Substitutions in an antibody Fv against a bacterial acyl carrier protein

The target is a bacterial acyl carrier protein, one of a family of small proteins that ferry growing acyl chains between enzymes. The site covers its N-terminus, the helix that follows and two neighboring stretches of helix and loop.

Target sequence: METITRKKIEQSCLQTIAVEMGLKSNDLNTEMNLRDDLDIVSLDAMNIIMALEDEFKIEADIETVLEMQKVSDIIDHLEIRINS

Starting Fv: VH: QITLKESGPTLVKPTQTLTLTCTFSGFSLSTDGMEISWIRQPPGKALEWLASIDWNDEKEYNPSLKSRLTVTKDTSKNQVVLTMTNMDPVDTATYYCARVINGYLDYWGQGTLVTVSS VL: DIQMTQSPSSLSTSVGDRVTITCRASQDILKFLAWYQQKPGKAPKLLIYDASKLNSGVASRFSGSGSGTDFTFTISSLQPEDVATYFCQQTFTDSLTFGQGTKLEIK

This is the structural model for those sequences.
């Protein structure tokens, strides 16, 4: 059983954020703050997470989603949920 | 315009080392996310991935061939080089280089046929 | 390694017919699958990525569907220029693997 790599999860996450926020993927990195750097508010975060849930066939924990601050927090969560 | 082209010998004797160069234009391997793969195809047979190298100099190799393969890059020359040791007649194939975006190969070189024969 | 199994291995049909090719992965690969067209003597050309998304410049008669382990590639109305071998490829891992191909011919 092969597992998806963090690199693939990262690429998908950055592309999803870019699409949802009208940004370019090349302008994004994993250490950016969702609110302070990307202007992602709670509704935006929910839309991004719903898109990623559909893409990866996972169910996100709403309480964990609301606590996320950086792009890397989303990637960390996805890696655990997809590879579990 | 994105292009890739493979160059190197077209005839190699058994046990020799094959060195192929991929020269590309229209993009730079210094750009985040850029990646080049080498793929071969024996006549009439399926595609086989060999190796990849990305902008961050991370390399991946086909596990069944890893001991025979080395991939390197020269970003300033827009070149990627594949070396494959101990060539055998079963390695006769068309060798391609291709650009990789998120694991899929969106631009391919025309390929070069390498024949391994004594 | 993730094995990709295509069926049928060859197919002969008429211009205007609907063509369906399937690809099965040895494990769940979510949507991370691509389809390529290879004409004789040419390099492969990317048609479909992420199971269902058309690559730029690809005719709308080509489509893809599926997720998990079972994927389908469809040509809605076969054209003479579609004679080629079609390959699937998983993009789930960095160790890329391809299906064995489906050779498509006109009757």
């Amino acid at each position: 059983m092969e597992t998806i790599t963090r690199k693939k999860i990262e690429q998908s996450c950055l592309q999803t954020i870019a699409v949802e926020m009208g940004l370019k993927s090349n302008d994004l990195n994993t250490e950016m703050n969702l609110r302070d750097d990307l202007d992602i508010v709670s509704l935006d975060a929910m839309n991004i997470i719903m898109a990623l849930e559909d893409e990866f066939k996972i169910e996100a924990d709403i309480e964990t989603v609301l606590e996320m601050q950086k792009v890397s927090d989303i990637i960390d969560h996805l890696e655990i949920r997809i590879n579990s | 315009q994105i292009t890739l082209k493979e160059s190197g010998p077209t005839l190699v004797k058994p046990t020799q080392t094959l060195t192929l160069t991929c020269t590309f234009s229209g993009f730079s391997l210094s750009t985040d996310g850029m990646e080049i793969s080498w793929i071969r195809q024996p006549p009439g047979k399926a595609l086989e991935w060999l190796a990849s190298i990305d902008w961050n100099d991370e390399k991946e190799y086909n596990p069944s061939l890893k001991s025979r393969l080395t991939v390197t890059k020269d970003t300033s020359k827009n070149q990627v080089v594949l070396t494959m040791t101990n060539m055998d007649p079963v390695d006769t194939a068309t060798y391609y280089c291709a650009r990789v975006i998120n694991g899929y190969l969106d631009y391919w070189g025309q390929g070069t046929l390498v024949t391994v024969s004594s | 390694d993730i094995q990709m199994t295509q069926s049928p291995s060859s197919l002969s049909t008429s211009v205007g017919d609907r063509v369906t090719i399937t690809c099965r992965a040895s494990q769940d690969i979510l949507k991370f699958l691509a389809w390529y067209q290879q004409k004789p003597g040419k390099a492969p050309k990317l048609l479909i990525y992420d199971a269902s998304k058309l690559n730029s410049g690809v005719a709308s008669r080509f489509s893809g569907s599926g997720s998990g382990t079972d994927f389908t590639f469809t040509i809605s109305s076969l054209q003479p220029e579609d004679v080629a071998t079609y390959f699937c490829q998983q993009t789930f891992t960095d160790s890329l693997t391809f299906g064995q191909g489906t050779k498509l011919e006109i009757k």

All structures and binding effects described here are computed, not measured. Numbering is sequential along each chain. Binder residues are marked VH or VL, and unmarked residues belong to the target. Each round is compared with the working design, the best one so far.

Round 1, VH p.Asp54Tyr + VH p.Gly103Leu + VL p.Phe32Glu + VL p.Asp94Ala, is disfavored by the calculation. Beforehand, VH Asp54 forms a salt bridge with Lys7, VH Gly103 grazes Lys8, VL Phe32 packs against Ile4, Lys8 and Phe56, and VL Asp94 rests on Thr5. The variant has no reliable pose. Removing a salt bridge and putting a charge against nonpolar residues could both hurt, but neither is isolated.

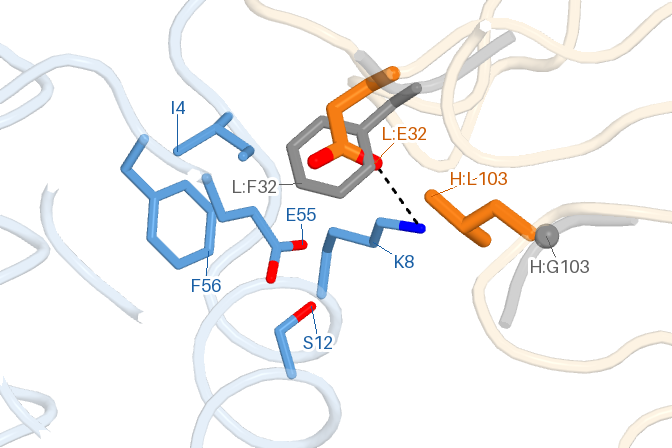
VL p.Phe32Glu + VH p.Gly103Leu near Ile4, Lys8 and Phe56, with old side chains gray, new ones orange and target residues blue. The close-ups each come from a single predicted structure, whose polar contacts are dashed; the description keeps to bonds found in a majority of the models.

Round 2, VL p.Phe92Gln, gives a large predicted loss. The original ring in CDR-L3 lies against Thr3 and Ile4, and with glutamine the Fv cannot be placed confidently. A flexible polar amide probably cannot replace that packing surface.

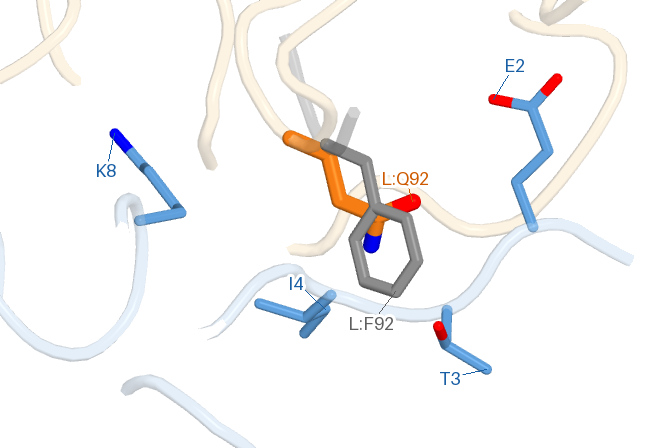
VL p.Phe92Gln beside Thr3 and Ile4.

In round 3, VL p.Asp28Phe + VL p.Leu30Ile + VL p.Phe92Trp + VL p.Asp94Asn is strongly disfavored. VL Asp28 only brushes Lys57, but VL Leu30 sits against Phe56 and Lys57, and the two CDR-L3 residues cover Thr3 through Thr5. No dependable complex emerges. Altered branching or a larger ring may fit poorly despite staying hydrophobic.

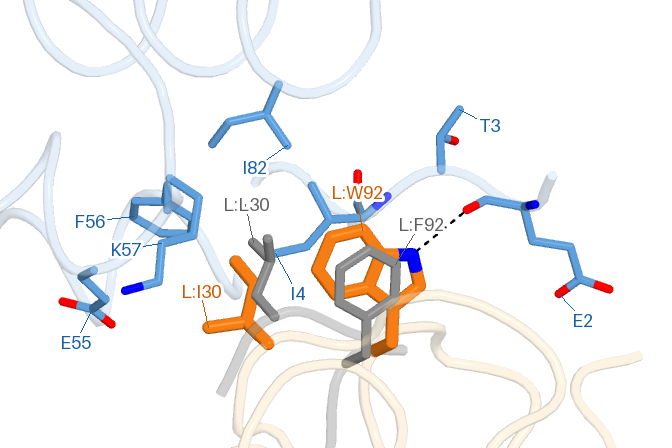
VL p.Phe92Trp + VL p.Leu30Ile with Thr3, Ile4, Phe56 and Lys57.

Round 4, VH p.Asp32Thr, leaves the prediction about level. The aspartate in CDR-H1 has no consistent partner in this pose, while threonine reaches Asn26. That contact brings no evident benefit, and the starting Fv remains the working design.

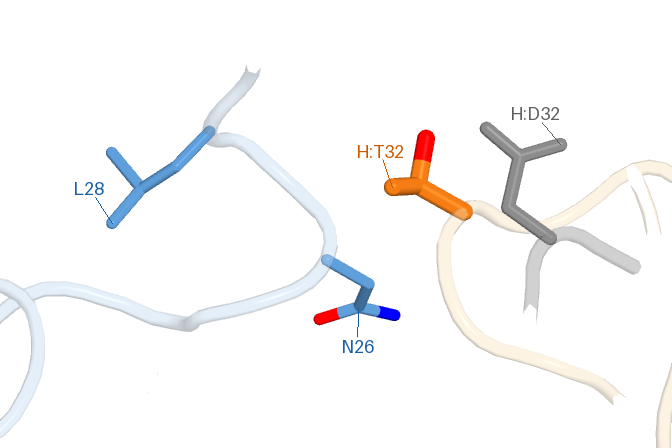
VH p.Asp32Thr near Asn26 and Leu28.

Round 5, VL p.Leu30Pro + VL p.Phe92Tyr + VL p.Thr93Ser + VL p.Asp94Thr, is a predicted loss. It alters the residues lying against Phe56, Lys57 and Thr3 through Thr5, along with VL Thr93, which skims Glu2 and Thr3. The new pose is uncertain. Proline may distort CDR-L1, or the tyrosine hydroxyl may be hard to accommodate.

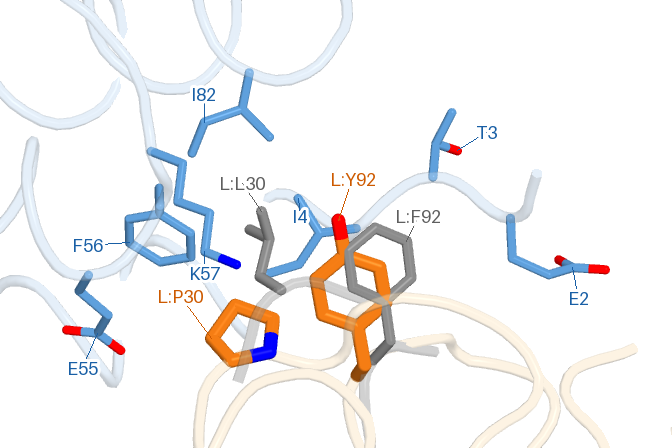
VL p.Phe92Tyr + VL p.Leu30Pro with Thr3, Ile4, Phe56 and Lys57.

In round 6, VH p.Val100Ile + VH p.Asn102Gly + VL p.Phe32Leu + VL p.Thr91Ser is disfavored. Originally VH Val100 has no stable contact, VH Asn102 hydrogen-bonds to Lys8 through its backbone and leans on Gln11, and VL Thr91 hardly reaches Lys8. Losing the VL Phe32 ring from Ile4 and Phe56 is a plausible cause, though there is no trustworthy pose to confirm it.

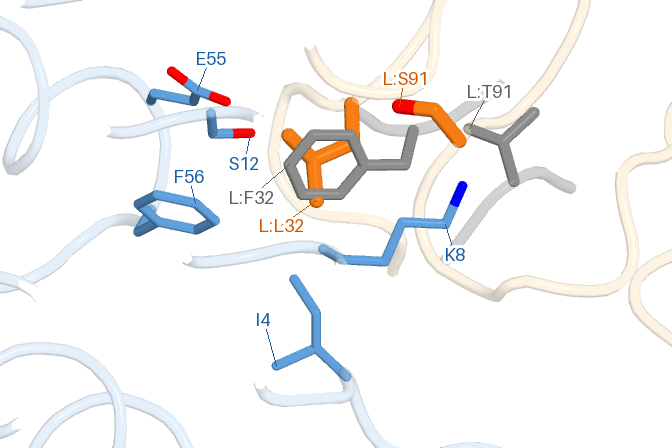
VL p.Phe32Leu + VL p.Thr91Ser near Ile4, Lys8 and Phe56.

Round 7, VH p.Asn56Lys + VH p.Glu60Tyr + VH p.Asn102Gly + VL p.Asp94Asn, is favored by the calculation. Two previously idle CDR-H2 positions engage: VH Lys56 forms a salt bridge with Glu10, and VH Tyr60 lies against Lys7. VH Gly102 gives up Gln11 but keeps the backbone bond to Lys8. VL Asn94 hydrogen-bonds to Thr5, where aspartate only packed, and also touches Lys7. Elsewhere, CDR-H1 gains contacts with Asn26 and Asn29, while VL Lys31 loses its packing against Glu55. A better match around Lys7 and Glu10 may explain the gain, and all four substitutions enter the working design.

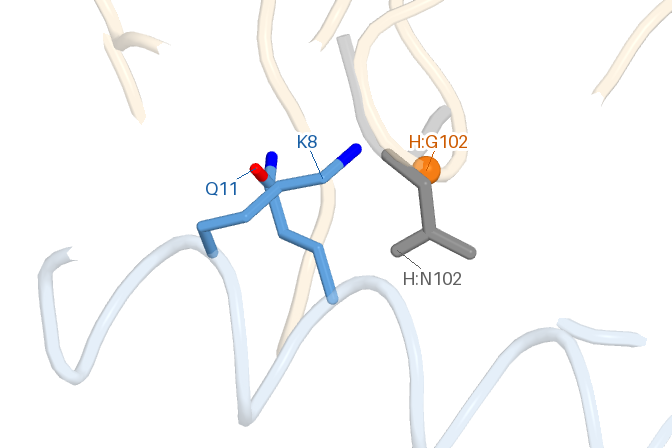
VH p.Asn102Gly beside Lys8 and Gln11, with the old binder laid onto the new pose.

Round 8, the reversion VH p.Tyr60Glu, brings a predicted loss. Glutamate does not keep the contact with Lys7, and CDR-H1 loses hydrogen bonds to Asn26 and Thr30. This isolates a contribution from the tyrosine, and suggests that a ring against the lysine's hydrocarbon stem serves better here than an opposite charge.

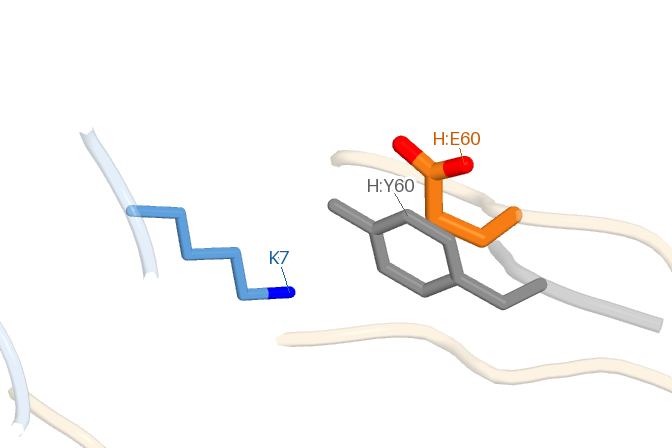
VH p.Tyr60Glu next to Lys7.

In round 9, VH p.Asp32Leu is heavily disfavored. In the working design this aspartate now packs against Asn29 and Thr30 and hydrogen-bonds to the backbone and side chain of Thr30. The leucine variant finds no convincing pose, perhaps because a bulky nonpolar group suits this polar loop poorly.

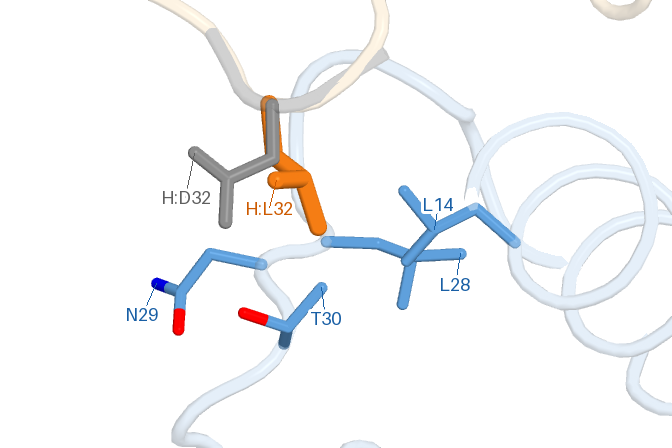
VH p.Asp32Leu near Asn29 and Thr30, with the variant laid onto the earlier pose.

Round 10, VH p.Gly33Ser + VH p.Lys56Glu, comes out as a predicted loss. VH Ser33 lacks the backbone bond that glycine makes to Gln11, and VH Glu56 pairs with Lys7 instead of Glu10. The pose shifts, and CDR-H1 loses contacts with Asn26 and Asn29. The replacement salt bridge apparently does not compensate, though either substitution could be responsible.

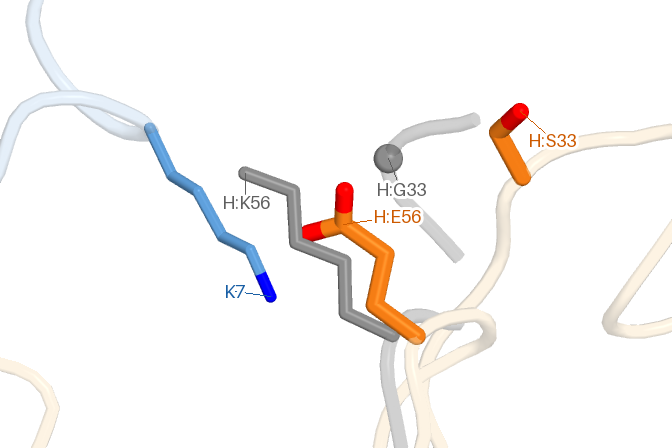
VH p.Gly33Ser + VH p.Lys56Glu with Lys7, the old binder overlaid on the new pose.

Round 11, VL p.Thr91Ser + VL p.Thr93Ser, yields a predicted gain. VL Ser91 keeps the backbone bond to Lys8 and adds one from its side chain, while VL Ser93 stays against Glu2. VL Tyr49 picks up Gln15 and VL Phe92 picks up Glu2, although VH Gly33 loses its bond to Gln11 and VL Asn94 leaves Lys7. Removing the methyl groups may let CDR-L3 settle more comfortably. Both serines, each previously part of a disfavored set, are carried forward.

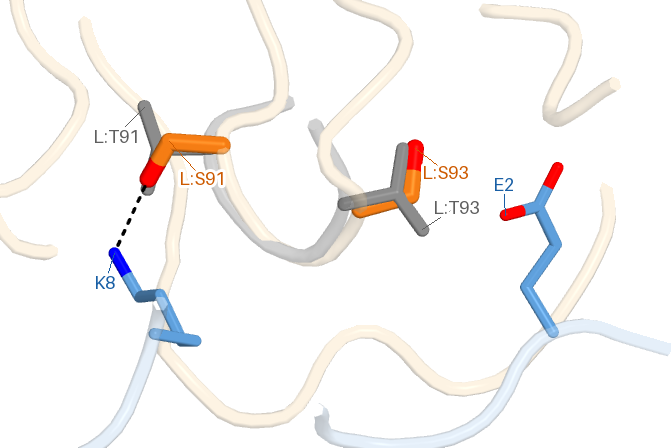
VL p.Thr91Ser + VL p.Thr93Ser beside Glu2 and Lys8.

In round 12, VH p.Asp32Ser + VH p.Gly102Asn makes little difference to the calculation. VH Ser32 trades the Asn29 and Thr30 contacts for a backbone bond to Asn26, and VH Asn102 retains the backbone bond to Lys8. VH Met34 leaves Ser25 and Asn26, and VH Glu35 loses its bond to Gln11. The contacts do not explain why these losses cost so little. Neither substitution is kept.

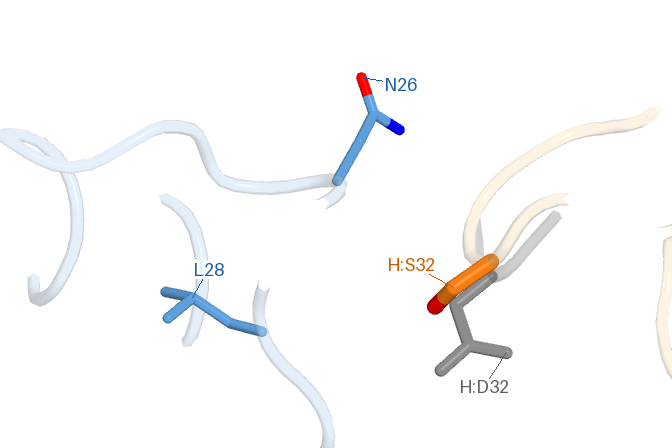
VH p.Asp32Ser near Asn26 and Leu28, with the old binder laid onto the new pose.

Round 13, VH p.Gly103Leu, is favored. Where glycine scarcely meets Lys8 and Gln11, leucine packs against both, probably filling spare room between CDR-H3 and the helix. Backbone bonds form from VH Gly33 to Gln11 and from VL Ser93 to Lys8, while VH Asp54 loses its salt bridge with Lys7 and VH Met34 its contacts with Ser25 and Asn26. The leucine joins the working design, showing a benefit that was not visible in the combination of round 1.

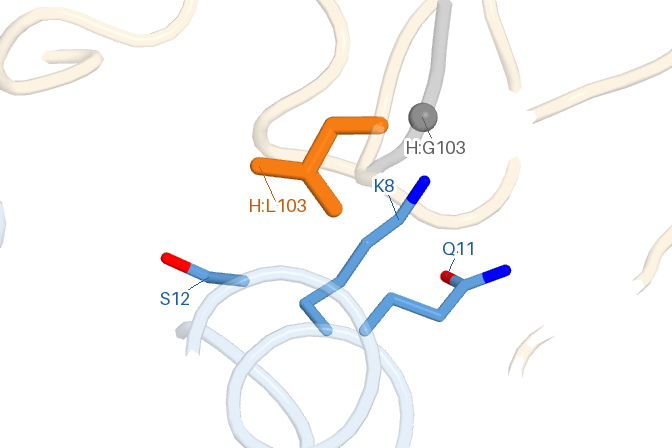
VH p.Gly103Leu with Lys8, Gln11 and Ser12.

Round 14, VH p.Asp32Gly + VL p.Ser91Phe + VL p.Phe92Tyr + VL p.Ser93Met, produces a large predicted loss. The Fv adopts a different pose, with VH Gly32 detached from Asn29 and Thr30. VL Phe91 packs against Lys8, its backbone bond moving to Gln11. VL Tyr92 meets Gln15 instead of Thr3 and Ile4, and VL Met93 meets Glu55 instead of Glu2 and Lys8. The bulkier CDR-L3 may no longer fit along the target's N-terminus.

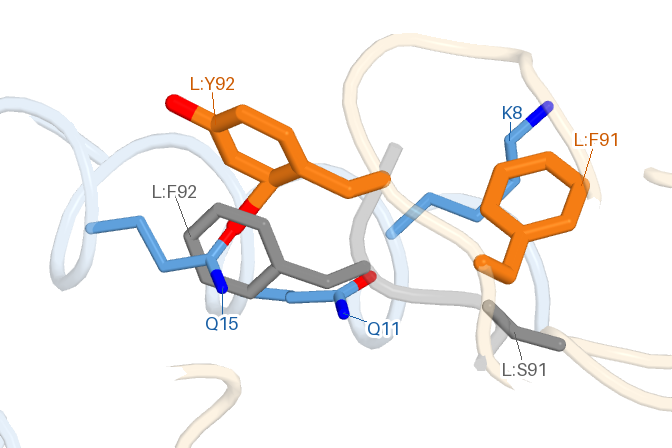
VL p.Phe92Tyr + VL p.Ser91Phe near Lys8, Gln11 and Gln15, the old binder overlaid on the new pose.

In round 15, VL p.Phe32Tyr + VL p.Asn94Phe is strongly disfavored by the calculation. VL Tyr32 keeps Ile4, Glu55 and Phe56, adds Lys8, and hydrogen-bonds to Ser12 and Glu55. VL Phe94 touches Thr5 without the former hydrogen bond. The pose shifts, restoring the VH Asp54 salt bridge but costing CDR-H1 contacts with Asn26, Asn29 and Thr30. That disturbance may outweigh the new bonds, and the pair is not kept.

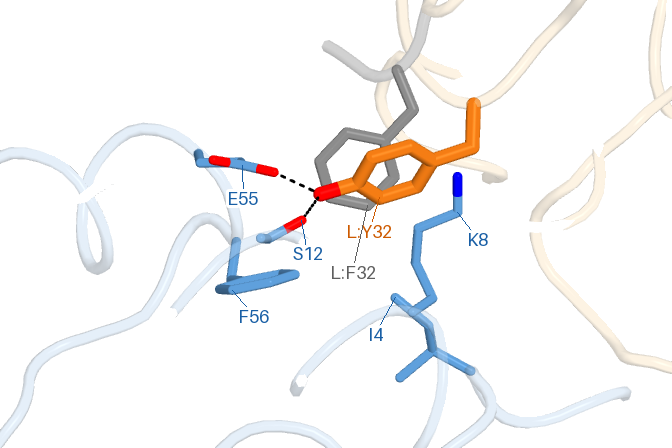
VL p.Phe32Tyr among Ile4, Lys8, Ser12, Glu55 and Phe56.

The best design is that of round 13, a large predicted gain over the start with a confidently modelled interface. It carries VH p.Asn56Lys + VH p.Glu60Tyr + VH p.Asn102Gly + VH p.Gly103Leu + VL p.Thr91Ser + VL p.Thr93Ser + VL p.Asp94Asn.

Final Fv: VH: QITLKESGPTLVKPTQTLTLTCTFSGFSLSTDGMEISWIRQPPGKALEWLASIDWKDEKYYNPSLKSRLTVTKDTSKNQVVLTMTNMDPVDTATYYCARVIGLYLDYWGQGTLVTVSS VL: DIQMTQSPSSLSTSVGDRVTITCRASQDILKFLAWYQQKPGKAPKLLIYDASKLNSGVASRFSGSGSGTDFTFTISSLQPEDVATYFCQQSFSNSLTFGQGTKLEIK

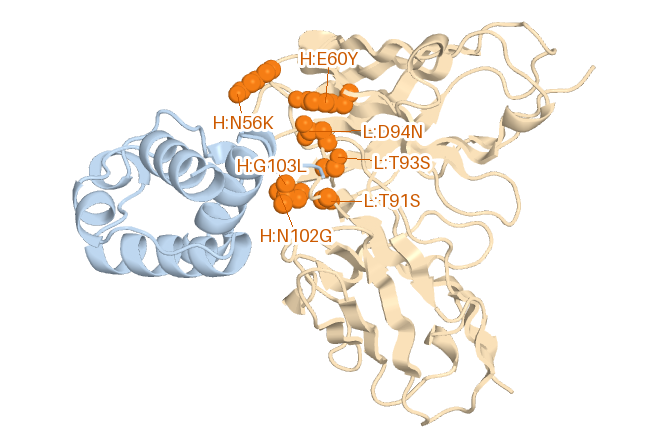
The final complex, with the target pale blue, the binder pale orange and side chains that differ from the start as orange spheres.

Against this target, the predictions favor hydrophobic VL side chains over Thr3, Ile4 and Phe56. The evidence is clearest for VL Phe92, since VL Leu30 and VL Phe32 change only in combinations. Small polar neighbors are preferred, with VL Ser91, VL Ser93 and VL Asn94 facing Lys8, Glu2 and Thr5. Along the helix, the calculation favors an aromatic ring at VH 60 against Lys7 and a leucine at VH 103 against Lys8 and Gln11, each supported by a single substitution. Salt bridges from VH Glu35 to Lys7 and VH Lys56 to Glu10 accompany them, and VH 32 appears to suit a small polar side chain.

The predictions argue against leucine at VH 32, glutamate at VH 60 and glutamine at VL 92. Less directly, they also discourage added bulk across VL 91 to 94 and charge reversal at VH 56, even when the new side chains find contacts of their own.